Mutating a minibinder against a Pseudidiomarina aestuarii agglutinin domain

The target was an agglutinin domain-containing protein from Pseudidiomarina aestuarii, possibly just one domain of it. Its site combined a face of beta strands with neighbouring loops and the N-terminus. All structures and binding outcomes here were predicted, not measured.

Target sequence: MEFLPKTIAYEGKTYSIHHLHPTNWVLKLSCGKEIKAFIQFRSHCYTDSKPPASREALLLYDLDGNARYFCTKRYRLSRRLKSWFLNWSGEICFLSPTERGHQHWIVVESDEGEQVKVVFKITPNIKDDEGVMIVVKTVHAYEWTKPPIYPDDDHLPFSVLVKGTAERQKPVPRKNRGGV

Starting binder, 76 residues: RLARAFRRFLRAFLRVAGADVDFSDSDDDEDLYYYFIYFLSNDSFRTTLRRTRRVLRDFGPRESRRFLRRVRRYYQ

The two are predicted to dock like this:
């Protein structure tokens, strides 16, 4: 069993993974309420399933033993995750269409002119009556010119999702017309 | 193999820690790990060690040493 590494050596450079170690954040909701969140990250936040086309392939295994490859682009994006989450008051979260009833949420960010998909899971904190637990599953750039999320997808604001989760309510996304 | 023994350890640990979480679905094994890390991060080393030793009564000596070493390493 392996925890996330402290550092990764790649192409003669050292990449710190400290920003992806388990930690607590305080999420400030638009209503002024503060929610404590225990945050964890899957190694997919800095690895890709495909090796890089023209660079050194650095093999890393994920928690399930799947082969992964260090990805410098995902690593760079992963360094944005904290600032994104801390500023997601009204950001729209979309329910993942692909998992068997699992509530994985997607936010589409913009970073240096690229659309970026952030996928996370959020649950009530079992030992903190007012807290949540968040696992960031992955972060990666989209190649599309329009969002992969359509107007009929279930969605809600991040602040609503966090508050409902902390209050032990299973958030039910409201249908919305695009762009809200 | 080792992943199966580890999953069995995680399930037992979470039960001893009083976690009443449904582990029945596809990301279950990964969720076990994340709940385990939650408890390691939020409980004292002494509490975690007590739970670990209680769980390891049902494991062989080699696995017990391996899992105990890994738990201790989290706190170093």
């Amino acid at each position: 069993m392996e925890f996330l590494p402290k550092t990764i050596a790649y192409e003669g450079k050292t990449y710190s993974i400290h920003h992806l170690h388990p930690t607590n954040w305080v999420l400030k909701l638009s209503c002024g309420k503060e929610i404590k969140a225990f945050i964890q990250f899957r190694s997919h936040c800095y690895t890709d399933s495909k090796p890089p086309a023209s660079r050194e392939a650095l093999l890393l295994y994920d928690l399930d033993g799947n082969a992964r490859y260090f990805c410098t682009k995902r690593y760079r994006l992963s360094r944005r995750l904290k600032s994104w989450f801390l500023n997601w008051s009204g950001e729209i979260c979309f329910l993942s269409p692909t998992e068997r009833g699992h509530q994985h949420w997607i936010v589409v960010e913009s970073d240096e002119g690229e659309q970026v998909k952030v996928v996370f899971k959020i649950t009530p904190n079992i030992k903190d009556d007012e807290g949540v637990m968040i696992v960031v599953k992955t972060v990666h750039a989209y190649e599309w010119t329009k969002p992969p999320i359509y107007p009929d997808d279930d969605h809600l604001p991040f602040s609503v999702l966090v508050k409902g989760t902390a209050e032990r309510q299973k958030p039910v996304p409201r249908k919305n017309r695009g762009g809200v | 193999r080792l992943a199966r023994a580890f999953r069995r350890f995680l399930r037992a640990f979470l039960r001893v820690a009083g976690a009443d979480v449904d582990f029945s679905d596809s990301d279950d094994d990964e969720d076990l790990y994340y709940y385990f890390i939650y408890f390691l991060s939020n409980d004292s080393f002494r509490t975690t060690l007590r739970r670990t030793r209680r769980v390891l009564r049902d494991f062989g000596p080699r696995e017990s040493r391996r899992f105990l070493r890994r738990v201790r390493r989290y706190y170093q």

The binder's second helix lay across the target's strand residues Phe38, Gln40 and Met133, reaching Phe3 and a loop bearing Ile126 and Lys127. Its first and fourth helices met the target's N-terminus. Each variant was built on, and compared with, the best so far, called the working design. Mutations always refer to the binder.

1. Bearing Arg70 to Lys and Tyr74 to Ser, the binder was predicted to bind far less strongly. In helix 4, Arg70 had hydrogen-bonded to the backbone of target Met1, and Tyr74 had rested on target Phe3. No reliable pose emerged. Losing the ring may have mattered, but the mutations were not separated.

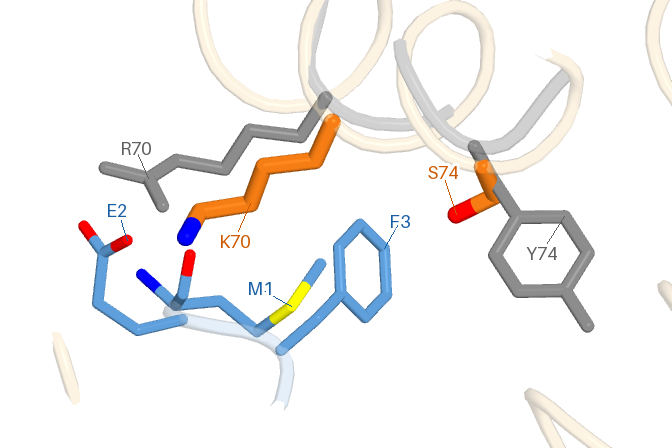
Arg70 to Lys and Tyr74 to Ser overlaid on the earlier pose, with old side chains gray, new ones orange and target Met1, Glu2 and Phe3 blue. Here and below, any dashes link polar atoms that lie close in one sampled model; the text goes by what most predictions agree on, which may be fewer bonds.

2. When introduced into helix 2, Phe39 to Ile impaired predicted binding. The ring had lain against target Lys127, and the variant's placement was uncertain. A flat ring may cover lysine's hydrocarbon stem better than a shorter, branched side chain.

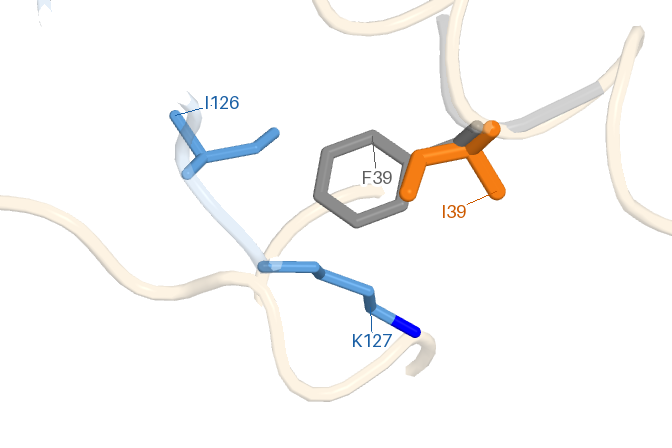
Phe39 to Ile near target Ile126 and Lys127.

3. Ala17 to Trp with Tyr33 to Arg made for a much worse binder in the model. Ala17, in helix 1, had only grazed target Lys127, whereas Tyr33, in helix 2, had covered target Met1, Phe3 and Leu63. Without a dependable pose, both added bulk and a charge on that greasy patch remained suspects.

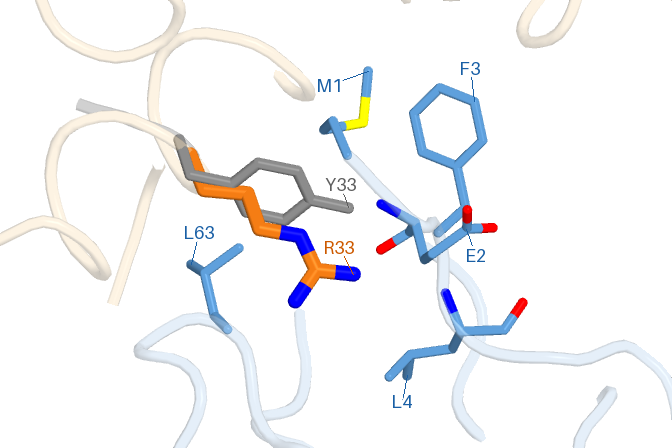
Tyr33 to Arg on the earlier pose, near target Met1, Phe3 and Leu63.

4. With Asp31 to Glu, predicted affinity fell. This helix 2 aspartate had formed a salt bridge with target Lys121, and the variant could not be placed with confidence. Since the charge was conserved, the extra methylene may have spoiled the geometry.

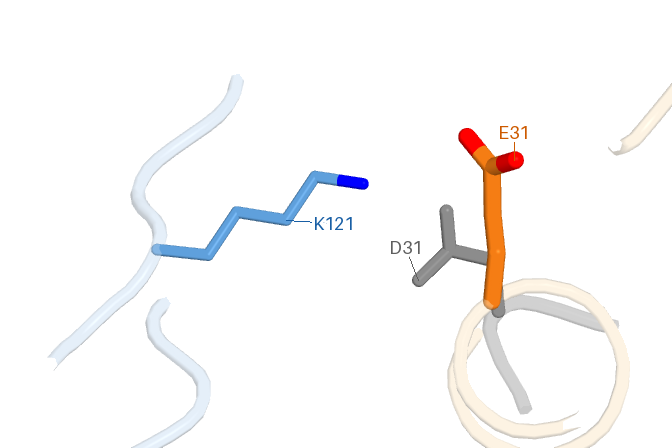
Asp31 to Glu on the earlier pose, beside target Lys121.

5. Next came Asn42 to Ile, and computed affinity worsened sharply. Asn42, in helix 2, had only brushed target Phe38, and no convincing pose resulted. So slight a contact did not explain the loss.

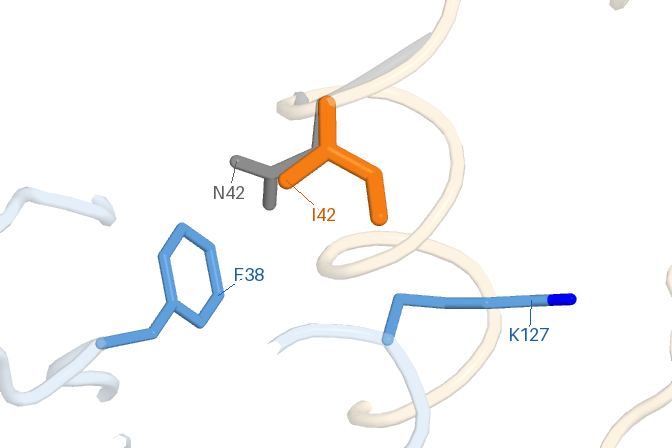
Asn42 to Ile on the earlier pose, near target Phe38 and Lys127.

6. Gly18 to Glu, Ile37 to Phe and Tyr38 to Ile made predicted binding much weaker. Loop residue Gly18 had hardly met the target. In helix 2, Ile37 had nestled against target Phe3, Pro22 and Gln40, while Tyr38 had contacted target Phe38, Lys127 and Met133 and hydrogen-bonded to Asn125. Reshaping both plausibly disrupted the fit, though no trustworthy pose confirmed it.

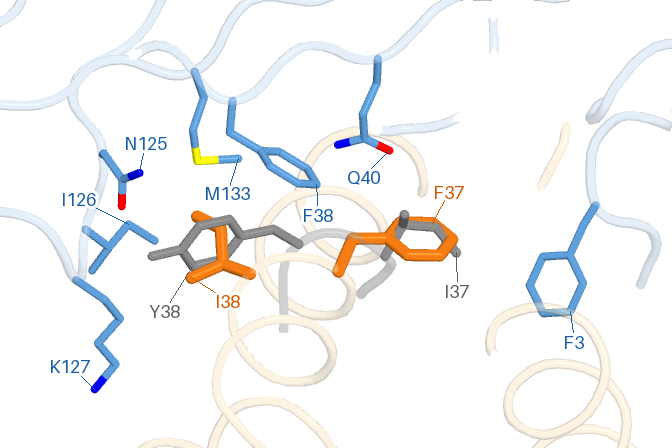
Ile37 to Phe and Tyr38 to Ile on the earlier pose, among target Phe3, Phe38, Gln40 and Met133.

7. Bearing Ser26 to Asp and Thr48 to Ser, the binder was expected to bind far less strongly. Loop residue Ser26 had skimmed target His102, and Thr48, in helix 3, had no lasting target contact. The pose became uncertain, for reasons the contacts did not reveal.

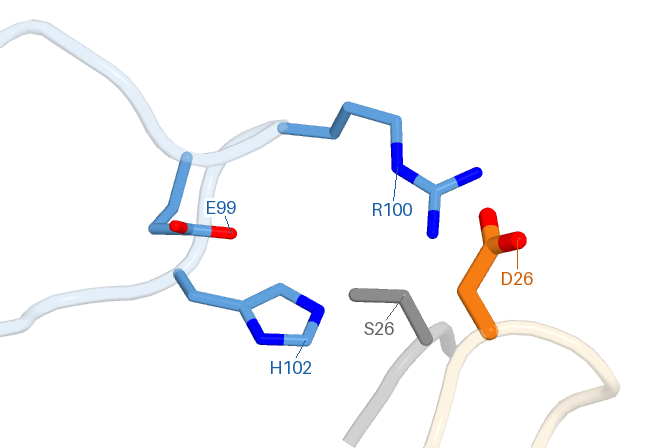
Ser26 to Asp on the earlier pose, near target Glu99, Arg100 and His102.

8. Introduced together, Asp25 to Glu, Glu30 to Gln and Tyr34 to Gln severely impaired modelled binding. Loop residue Asp25 had been peripheral. In helix 2, Glu30 had formed salt bridges with target Arg42 and Lys137, and Tyr34 had leaned on target Gln40 and Val135. No credible pose remained, and no single mutation could be blamed.

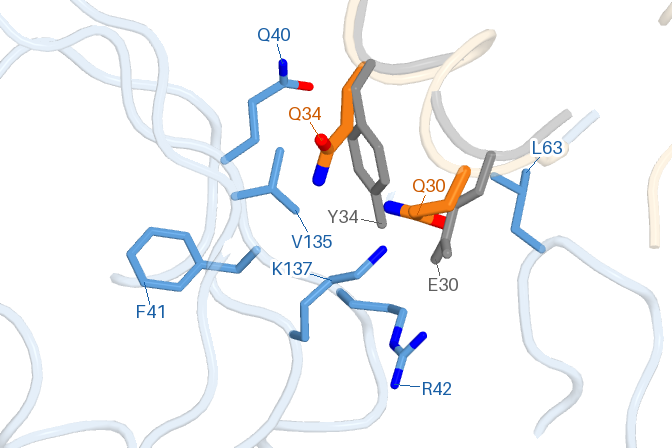
Glu30 to Gln and Tyr34 to Gln on the earlier pose, near target Gln40, Arg42, Val135 and Lys137.

9. Tyr34 to Ala made for a better predicted binder. Alanine gave up the ring's packing on target Gln40 and Val135 but kept the backbone hydrogen bond to Gln40. The binder shifted, bringing its Leu2 onto target Leu63 and its Tyr33 onto target Arg42, while its Tyr38 lost a hydrogen bond. The smaller, helix-friendly residue may have let it settle more comfortably. This became the working design.

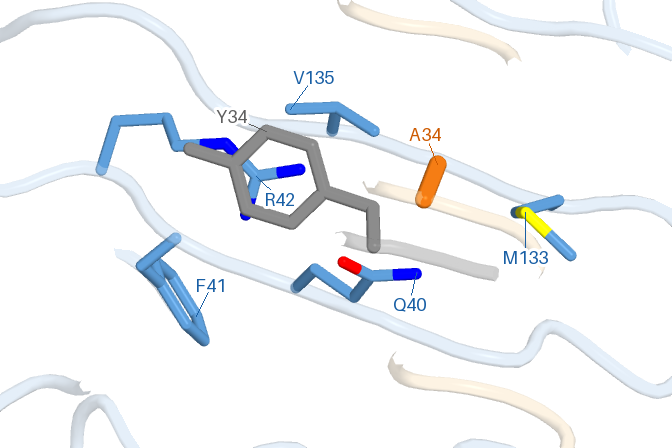
Tyr34 to Ala near target Gln40, Arg42 and Val135.

10. With Arg70 to Tyr, computed affinity rose. In the working design, arginine had touched only target Met1; tyrosine reached Phe3 too. An aromatic ring probably suited that hydrophobic pair better, and the mutation was kept.

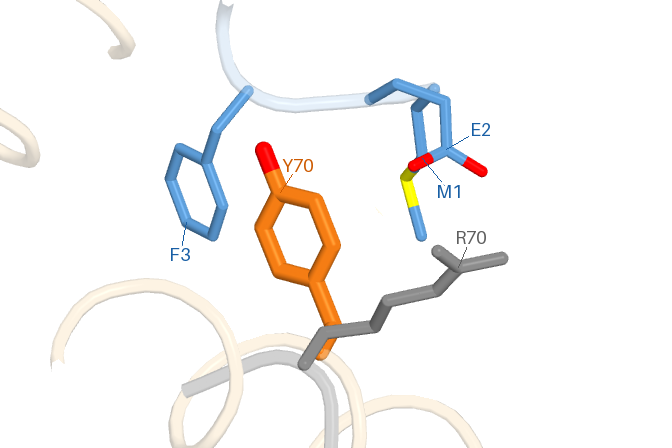
Arg70 to Tyr beside target Met1, Glu2 and Phe3.

11. Asp20 to Thr followed, and predicted affinity was roughly maintained. This loop position went from no persistent contact to a glancing one with target Ile126, apparently too little to matter. Asp20 stayed.

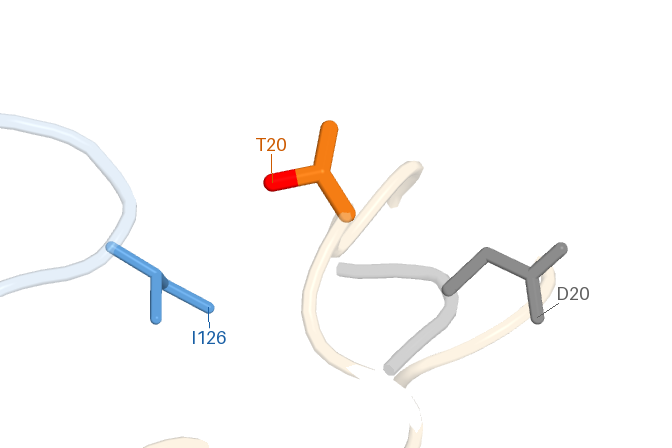
Asp20 to Thr near target Ile126, with the old binder overlaid on the new pose.

12. Ile37 to Met made modelled binding weaker. Methionine still met target Phe3 and Gln40 but lost Pro22, suggesting that branched isoleucine filled this spot better than a flexible, linear chain.

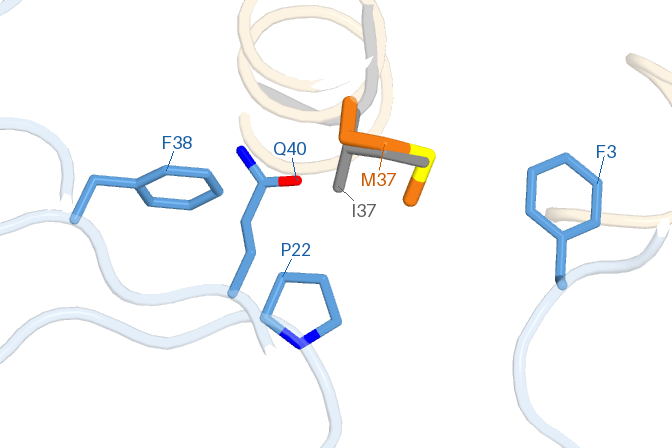
Ile37 to Met among target Phe3, Pro22, Phe38 and Gln40.

13. Bearing Asp25 to Ser, Glu30 to Arg and Phe39 to Asn, the binder was predicted to bind much less strongly. Asp25 had been marginal, but Glu30 had paired with target Arg42 and Lys137, and Phe39 had covered target Lys127. The pose was unreliable. Charge repulsion could have contributed, as could losing the Phe39 ring, whose replacement had already fared poorly alone.

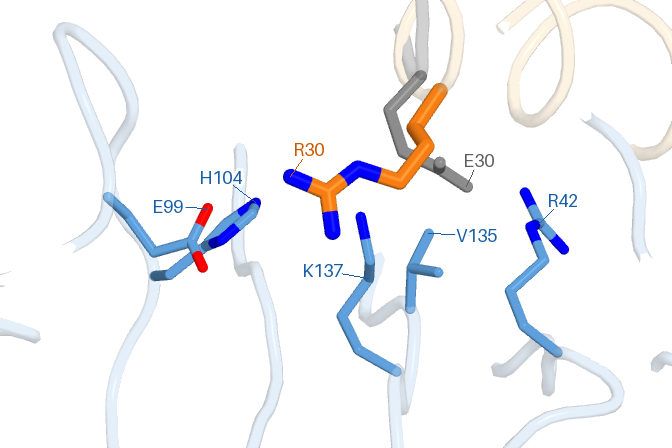
Glu30 to Arg on the earlier pose, near target Arg42, Val135 and Lys137.

14. When introduced alone, Tyr74 to Thr impaired predicted binding. Threonine made no sustained target contact, and binder Phe36 also came off target Phe3. A new hydrogen bond from binder Tyr70 to the backbone of target Glu2 apparently could not make up for the lost aromatic packing.

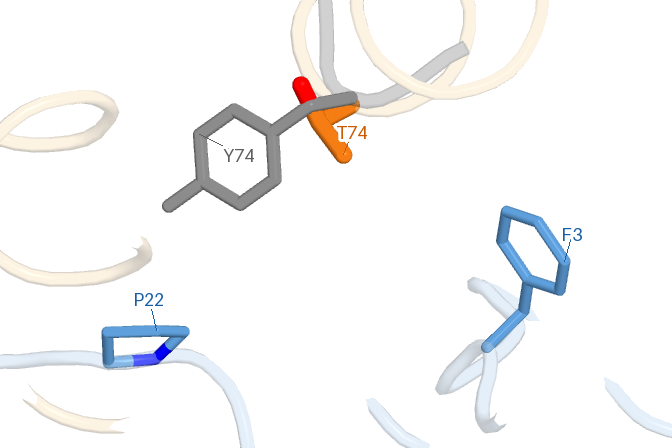
Tyr74 to Thr near target Phe3 and Pro22.

15. Ser24 to Thr with Glu30 to His made for a better binder in the model. Loop position 24 stayed clear of the target. Histidine gave up the salt bridges to target Arg42 and Lys137, instead lying against Leu63 and hydrogen-bonding to Asp64, while binder Ile37 gained target Phe38. A polar ring plausibly suited those nonpolar and acidic neighbours, although its effect was not isolated. Both mutations were carried forward.

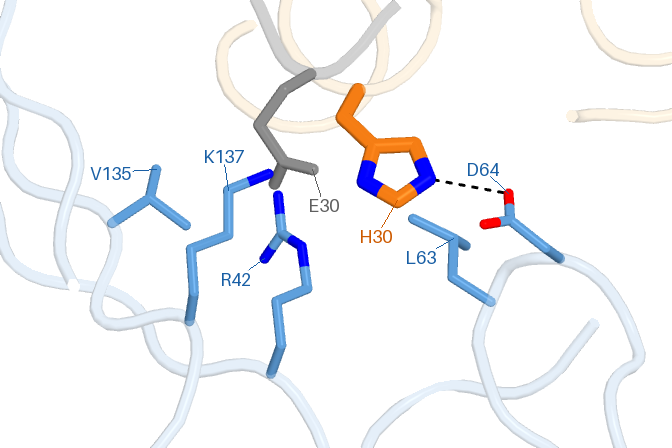
Glu30 to His among target Arg42, Leu63, Asp64 and Lys137.

16. With Tyr33 to Glu and Ile37 to Trp, predicted affinity fell steeply. Tyr33 had contacted target Arg42 and Leu63, and Ile37 had fitted among target Phe3, Pro22, Phe38 and Gln40. No firm pose was found. Trading a ring for a charge, crowding a snug spot, or both could have been responsible.

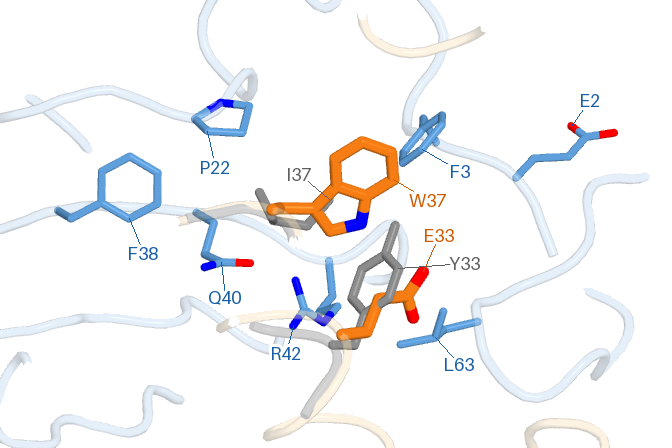
Tyr33 to Glu and Ile37 to Trp on the earlier pose, near target Phe3, Pro22, Arg42 and Leu63.

17. Next were Phe6 to Tyr and Tyr38 to Phe, and computed affinity held about level. Position 6, in helix 1, still touched target Met1. The binder's new phenylalanine kept the contacts with target Phe38, Asn125, Lys127 and Met133, suggesting that the ring mattered more than the hydroxyl. Neither mutation was adopted.

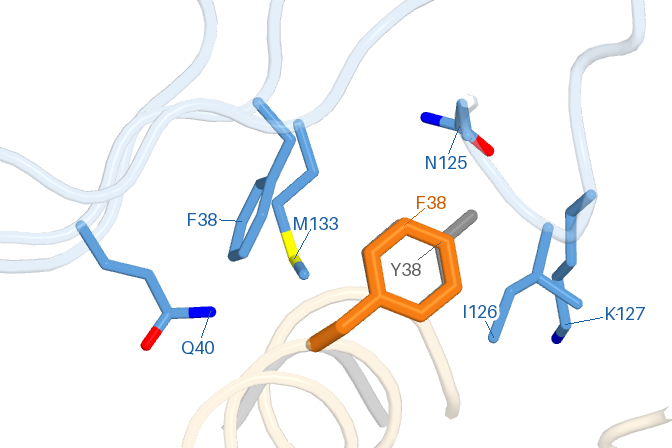
Binder Tyr38 to Phe among target Phe38, Asn125, Lys127 and Met133.

18. Asp20 to Lys, Ser26 to Asp and Ser41 to Ala made predicted binding stronger. Previously out of contact, position 20 now formed a salt bridge with target Asp129, lay along Lys127 and made a backbone-to-backbone hydrogen bond with Ile126, despite the like charge of Arg168 nearby. Asp26 stayed off the target, and Ala41, in helix 2, touched target Phe38 as serine had. Lysine's reach and charge offered the likeliest explanation, though it was not tested alone. All three were kept.

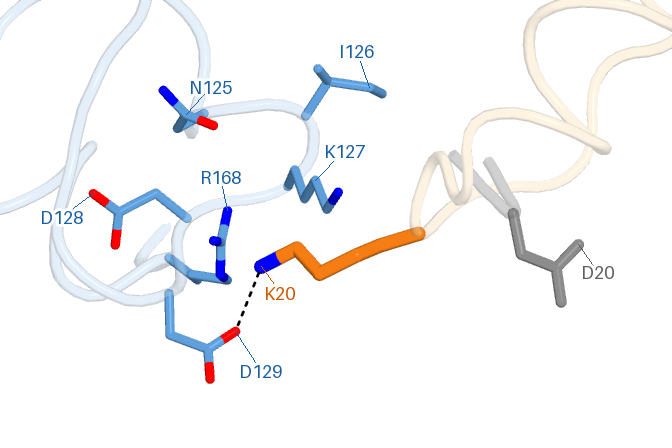
Asp20 to Lys near target Ile126, Lys127, Asp129 and Arg168, with the old binder overlaid on the new pose.

That variant was the best overall, predicted to bind far better than the start, with a confidently modelled interface. It carried Asp20 to Lys, Ser24 to Thr, Ser26 to Asp, Glu30 to His, Tyr34 to Ala, Ser41 to Ala and Arg70 to Tyr.

Final binder: RLARAFRRFLRAFLRVAGAKVDFTDDDDDHDLYAYFIYFLANDSFRTTLRRTRRVLRDFGPRESRRFLRYVRRYYQ

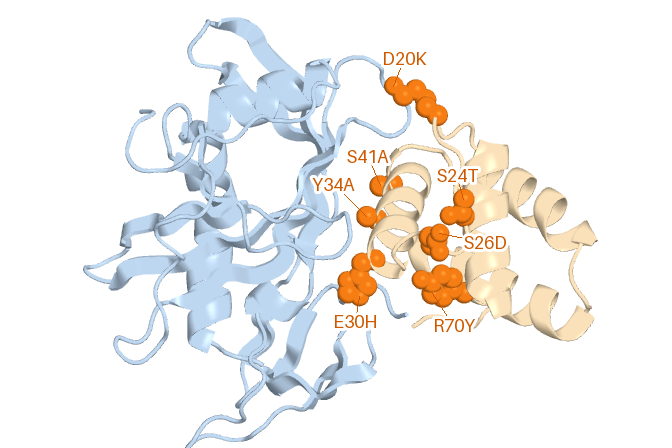
The final complex, with the target pale blue, the binder pale orange and side chains that differ from the start as orange spheres.

For this target, the predictions favored an interface carried by helix 2: isoleucine at 37 between target Phe3 and Phe38, aromatic rings at 38 and 39 against target Lys127, aspartate at 31 facing target Lys121, and a small residue at 34. In helix 4, they favored tyrosines at 70 and 74 over target Phe3. On evidence from combined mutations, they also favored Tyr33, His30 beside target Asp64 and Lys20 reaching target Asp129.

The changes they disfavored were removing the rings at 39 or 74, lengthening Asp31, and replacing Ile37 with methionine or Asn42 with isoleucine. Less certainly, they argued against charges at 33, arginine at 30 and bulky aromatics at 37.